The target is a putative NAD(P)H nitroreductase from Polynucleobacter.

Target sequence: MDQFAEQLIHGRTHISPKRLGSPEPSTSQKETILLAANAAPDHGRMVPWRFIEIQESSRSALGEVFRQCLLDRDQAATSIQQQEALDKASRGPLLLLAVANYKDSNEDISKQEKLISLGCAIQNILLTAYAFGFGSGLSSGRALQSDRVRSLFKLTNDEEPICFITIGTVLKNKPGRIRPSLSEYHSIF

Starting nanobody, numbered sequentially rather than by an antibody scheme: ELQLVESGGGLVQAGGSLTVSCAASGSYDELGRMGWSRQAPGKERELVAEITFGGQATYADTVKGRFTISRDNAKNTLYLQMNSLKPEDTAMYYCAAFAISTSAGAITLYWGQGTQVTVSG

This is the structural model for those sequences.
């Protein structure tokens, strides 16, 4: 196997949103990146996920939701902590919300299978961004479980926000983490 | 289709220097990561160096400090400057790139046909 092609898999690492900056993917690159999701395995061909691109003009509204979610769980949060919550919404030039969609007429396909499909779709997005030379990172947080996030994005009762995806130009490389050995996750029955 | 054409290979004495280049042409949308791989007789193809469109480079340990990868995005040309060449650097050097295929509308991996570098002595 050519190691250049293998680098797509093994070279891609998590890059925190603070270390991702401009330029973001061009319109054409972004479309190719998002199209990669459709190559994910999808039992029943349900497309049990979607991705919401969060426009620059919407970042302040998201930040306010993050700040309010902080106050909901810690009404004594300081102005510094509140500012940090606001700042999270402004990190990275391309921000997506990954949403699981559990609406389905096929009762034989479990919620876990739908989440596996979403995970594959997300990874395809990350790998394609890496092939262009971008970095990416997943982020989550307690705000994703809030009614405030659900209301902001007008999510249906069948939908669950799973994580944010940030994509951009890597501002500073860090050494990769040591990956697990095969013996840690492979066995024979 | 994107076409990658290498040039600049040849015979060079051990300790010498050589630059190989790779020109991208044809029909494609955008170039992504590019790189050089090499294959010596009887060996598997190995990654030598790669570079992002923003100029961030990585190198195989066997060439680090001796080889420099660069790209000219205006000319869509990739370069590999090879210094302090050793007989074990003798190989066919292949250019590779990820690009958006205009026909498939998808990210695709492309290879050139290679340029021979032979280090004598």
């Amino acid at each position: 196997m050519d190691q250049f092609a293998e680098q797509l898999i093994h070279g891609r690492t998590h890059i925190s949103p603070k270390r991702l900056g401009s330029p973001e993917p061009s319109t054409s690159q972004k479309e190719t990146i998002l199209l990669a999701a459709n190559a994910a395995p999808d039992h029943g061909r349900m497309v049990p996920w979607r991705f919401i691109e969060i426009q620059e003009s919407s970042r302040s509204a998201l930040g306010e939701v993050f700040r309010q979610c902080l106050l909901d769980r810690d009404q004594a949060a300081t102005s510094i902590q509140q500012q940090e919550a606001l700042d999270k919404a402004s990190r990275g030039p391309l921000l997506l919300l990954a949403v699981a969609n559990y609406k389905d007429s096929n009762e034989d396909i479990s919620k876990q299978e739908k989440l596996i499909s979403l995970g594959c779709a997300i990874q395809n997005i990350l790998l394609t961004a890496y092939a262009f030379g971008f970095g990416s990172g997943l982020s989550s947080g307690r705000a994703l479980q809030s009614d405030r996030v659900r209301s902001l994005f007008k999510l249906t009762n069948d939908e669950e926000p799973i994580c944010f995806i940030t994509i951009g130009t890597v501002l500073k490389n860090k050494p990769g983490r040591i990956r697990p050995s095969l013996s840690e996750y492979h066995s024979i029955f | 289709e994107l076409q990658l054409v290498e040039s600049g290979g040849g015979l060079v004495q051990a300790g010498g220097s050589l630059t190989v280049s790779c020109a991208a042409s044809g029909s494609y949308d955008e170039l992504g990561r590019m790189g050089w791989s090499r294959q010596a007789p009887g060996k598997e193809r190995e990654l030598v160096a790669e570079i992002t469109f923003g100029g961030q480079a990585t190198y195989a340990d066997t060439v680090k400090g001796r080889f420099t990868i660069s790209r000219d995005n205006a000319k869509n040309t990739l370069y590999l400057q090879m210094n302090s060449l050793k007989p074990e650097d003798t190989a066919m050097y292949y250019c590779a790139a990820f690009a958006i295929s205009t026909s498939a509308g998808a990210i695709t991996l492309y290879w050139g046909q290679g340029t021979q570098v032979t280090v004598s002595g």

All structures and binding outcomes here are computed predictions, with no measurements behind them.

Q: If we swap in the D29S+T108S mutant, does the binder hold the target any differently?

A: Not really; predicted binding is about the same. Binder Asp29 in CDR1 only grazes target Ser28, and Ser29 makes no lasting contact, nor does either residue at binder position 108. Some framework contacts with target Asp2 and Gln3 also disappear. The starting design remains the current lead.

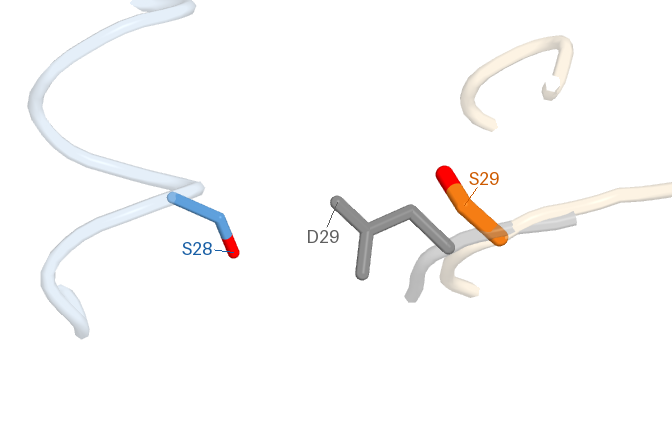
D29S beside target Ser28, with the old side chain gray, the new one orange and target residues blue. In every panel, a dashed line is a polar contact in that particular model; the text counts only contacts that most of the models share.

Q: R33K would impair recognition of the target. True?

A: True, predicted recognition is impaired. Binder Arg33 in CDR1 hydrogen-bonds to target Tyr130 and lies against Tyr130, Ala131 and Gly133. Lysine keeps the charge but gives no reliable binding pose, suggesting that arginine's broad, flat hydrogen-bonding tip matters.

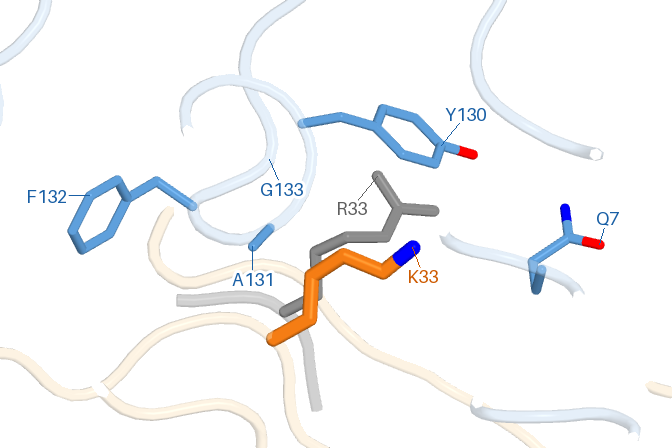
R33K with target Tyr130, Ala131 and Gly133.

Q: Does L109Y weaken or strengthen association with the target?

A: It weakens the predicted association. Binder Leu109 in CDR3 nestles against target Phe4 and Ala5. The mutant cannot be placed with confidence, perhaps because tyrosine is too bulky for this spot on the helix.

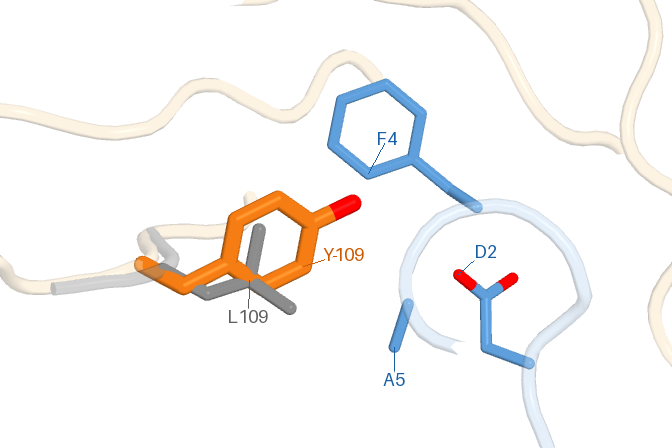
L109Y overlaid on the earlier pose, with target Asp2, Phe4 and Ala5.

Q: With D29S alone, does the binder hold on any differently?

A: Not really; the modelled hold is much as before. The light touch on target Ser28 goes, as does packing between binder Glu50 and target Phe4, at no evident cost. The substitution is not kept.

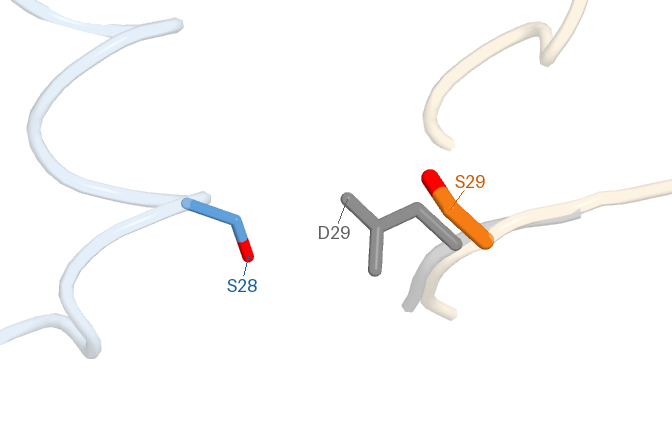
D29S next to target Ser28.

Q: R33Y would impair recognition. True?

A: True, recognition is predicted to suffer, and no dependable pose emerges. An aromatic ring apparently cannot replace arginine's combination of packing and hydrogen bonding at target Tyr130.

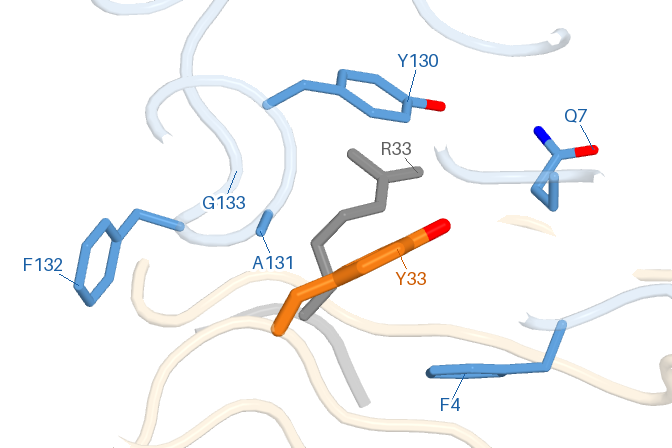
R33Y with target Phe4, Tyr130, Ala131 and Gly133.

Q: Does F53P weaken or strengthen the association?

A: It strengthens the computed association. Binder Phe53 in CDR2 brushes target Phe132, while proline brushes Phe132 and Gly133. These faint contacts do not explain the gain, though proline may steady the loop. This mutant becomes the current lead.

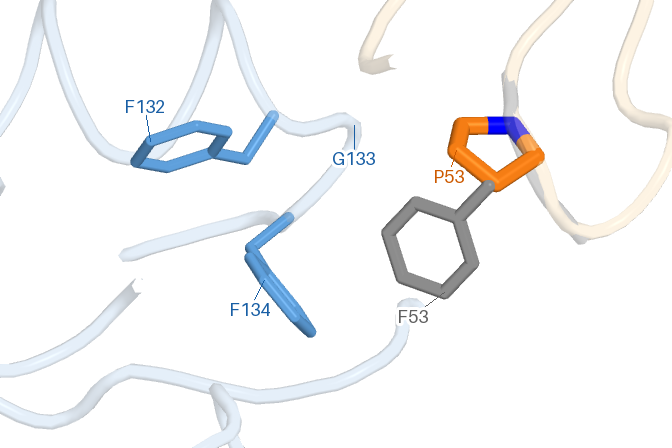
F53P with target Phe132, Gly133 and Phe134.

Q: If we swap in I107H, does the binder's hold change?

A: Yes, it is predicted to hold far less well. Binder Ile107 in CDR3 rests on target Thr128, Ala131 and Phe132, whereas the mutant has no convincing pose. A polar ring probably suits this largely nonpolar patch poorly.

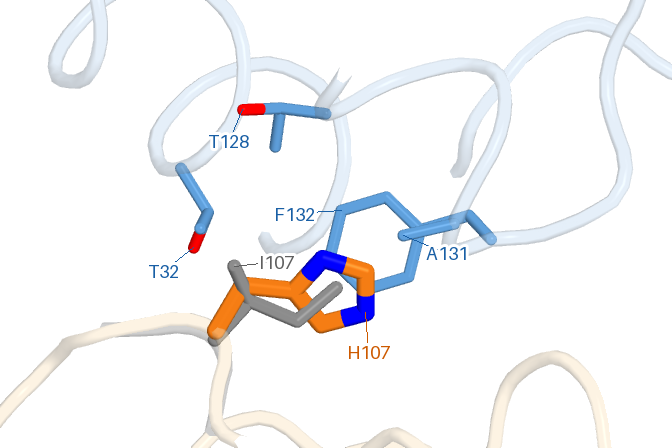
I107H overlaid on the earlier pose, with target Thr128, Ala131 and Phe132.

Q: R33I would impair recognition. True?

A: True, modelled recognition is impaired. Isoleucine still packs against target Tyr130 and Ala131, keeps the backbone hydrogen bond to Ala131, and adds Phe4 and Gly133. However, the hydrogen bonds to target Tyr130 vanish, and among other shifts binder Gln56 loses its bond to target Val170. Together with lysine and tyrosine, this suggests that neither charge nor packing alone replaces arginine.

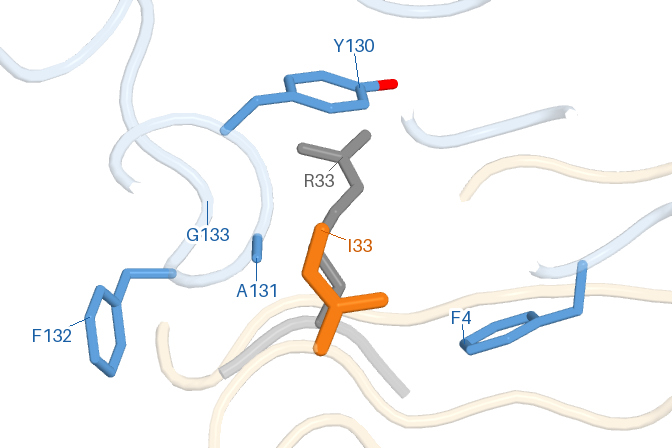
R33I with target Phe4, Tyr130, Ala131 and Gly133.

Q: Does F98L weaken or strengthen the association?

A: It greatly strengthens the predicted association. Binder Leu98 in CDR3 keeps phenylalanine's contacts with target Phe4 and Ala131 but gives up Leu8. Binder Glu30 and Pro53 now press against target Phe132, and binder Ile100 against target Ala131, while CDR1 loses hydrogen bonds to target Ser26, Ser28 and Gln29. The smaller hydrophobic side chain may let the surrounding loops settle closer. F98L joins F53P in the current lead.

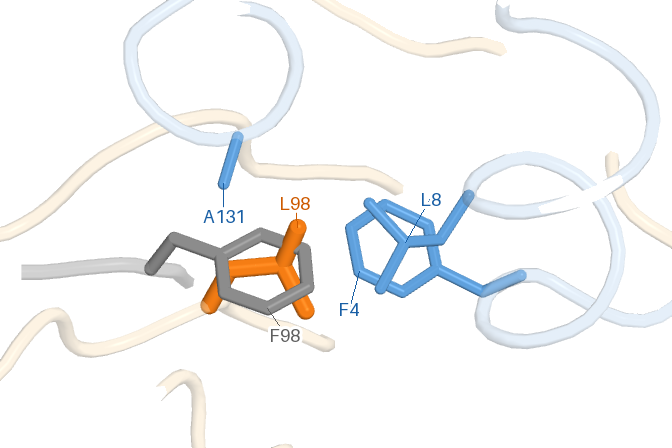
F98L with target Phe4, Leu8 and Ala131.

Q: If we introduce G35D, does the binder hold on any differently?

A: Yes, its expected hold is far weaker, with no trustworthy pose. Binder Gly35 in CDR1 sits just within reach of target Phe4, so aspartate probably pushes both bulk and charge against that ring.

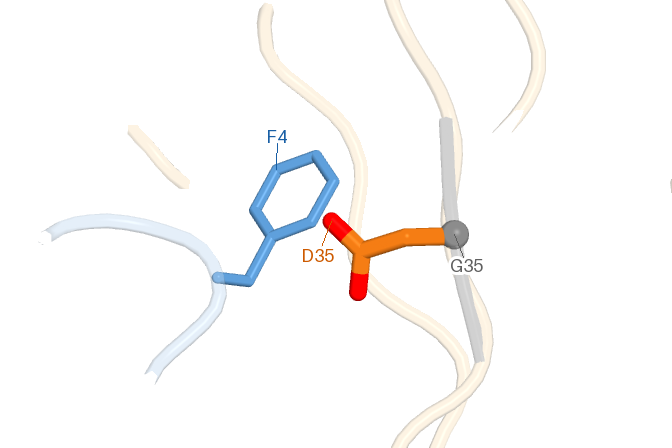
G35D overlaid on the earlier pose, with target Phe4.

Q: L98T+G105D would impair recognition. True?

A: True, predicted recognition falls sharply. In the current lead's CDR3, Leu98 contacts target Phe4 and Ala131, and the binder's Gly105 backbone hydrogen-bonds to target Thr128. The mutant cannot be reliably positioned. Threonine may weaken the nonpolar packing and aspartate may distort the loop, but their effects cannot be separated.

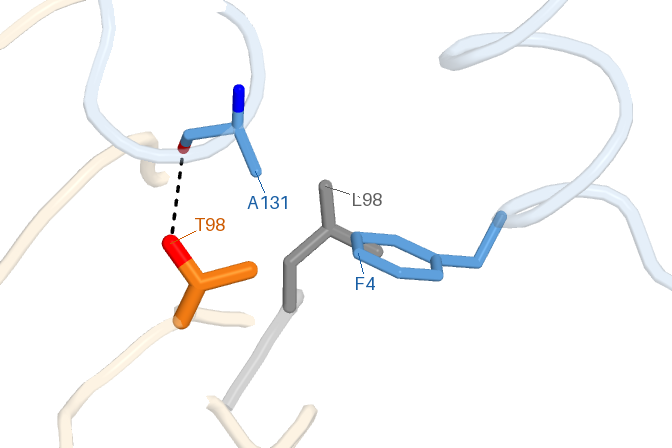
L98T with target Phe4 and Ala131.

Q: Does E30W+A104M weaken or strengthen the association?

A: It greatly weakens the modelled association and leaves the pose uncertain. Binder Glu30 in CDR1 leans on target Phe132, and binder Ala104 in CDR3 skims target Leu35 and Ala36. Either larger side chain could crowd the interface, so neither can be singled out.

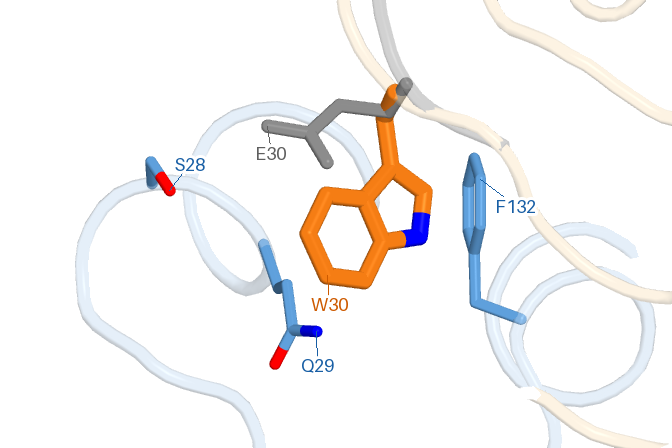
E30W with target Ser28, Gln29 and Phe132.

Q: If we swap in T58K, does the hold change?

A: Not really; the prediction is about the same. Neither threonine nor lysine at this CDR2 position keeps contact with the target, which probably explains the tolerance. The current lead is unchanged.

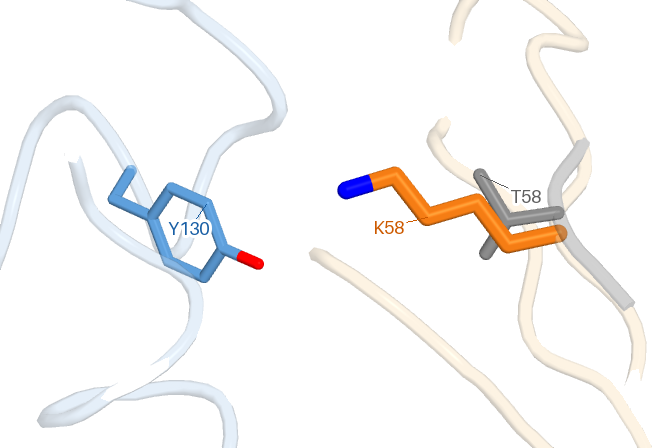
T58K with target Tyr130.

Q: S103V would impair recognition. True?

A: True, computed recognition is much poorer. Either residue at this CDR3 position only grazes target Leu35, but contacts break elsewhere. Binder Gly105 loses its hydrogen bond to target Thr128, and binder Ile107 and Leu47 part from target Leu127 and Gln7, respectively. Branched valine may reshape the loop.

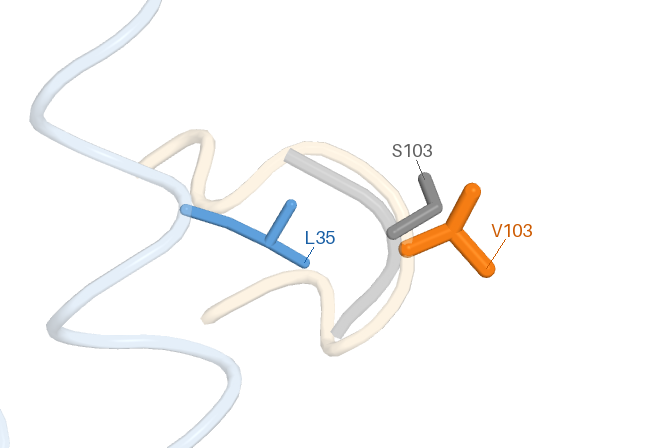
S103V with target Leu35.

Q: Does S101T weaken or strengthen the association?

A: It weakens the predicted association severely. Binder Ser101 in CDR3 hardly touches target Thr32, yet the mutant has no secure pose. The contacts do not explain this, although the extra methyl group might disturb the loop's shape.

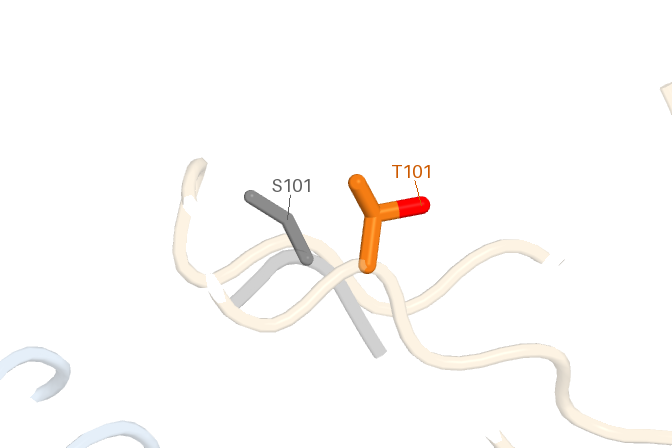
S101T, with no target residue close enough to draw.

Q: If we swap in T58K+A104T, does the binder hold on any differently?

A: Yes, it is predicted to hold on better. Binder Lys58 now brushes target Gln7, while binder Thr104 touches target Leu35 and Ala36 as lightly as alanine does. Since T58K alone makes little difference, A104T probably supplies the gain, by itself or together with the lysine, though the contacts do not show how. Both substitutions are kept.

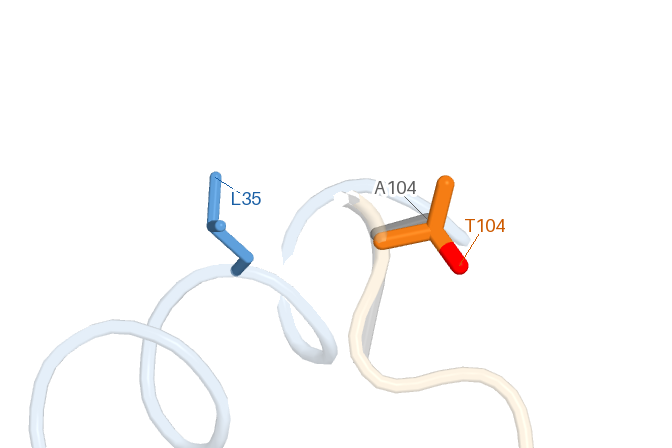
A104T with target Leu35.

The best design overall is F53P+T58K+F98L+A104T, which has a confidently modelled interface and is predicted to bind far better than the start.

Final sequence: ELQLVESGGGLVQAGGSLTVSCAASGSYDELGRMGWSRQAPGKERELVAEITPGGQAKYADTVKGRFTISRDNAKNTLYLQMNSLKPEDTAMYYCAALAISTSTGAITLYWGQGTQVTVSG

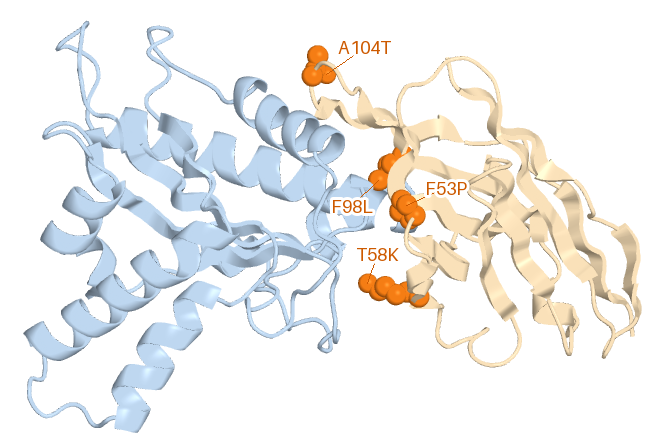
The final complex, with the target pale blue, the binder pale orange and the side chains that differ from the start as orange spheres.

The predictions favor a binder that covers the target's nonpolar surface around Phe4, Ala131 and Phe132 with medium-sized aliphatic side chains. Binder Leu98, Ile100, Ile107 and Leu109 fill this role, and ring-bearing residues fare worse at 98, 107 and 109. Framework Leu47 and Trp111, not varied here, help enclose target Phe4. Hydrogen bonds border this patch, from binder Arg33 to target Tyr130, binder Ser37 to target Asp2, binder Gln56 to target Val170, and the binder's Gly105 backbone to target Thr128.

Within the binder, the predictions also favor arginine at 33, proline at 53, and threonine at 104 alongside lysine at 58. They argue against aspartate in place of Gly35, branched replacements for Ser101 or Ser103, and the pairs L98T+G105D and E30W+A104M. Small residues that hardly touch this target can still matter greatly to predicted binding.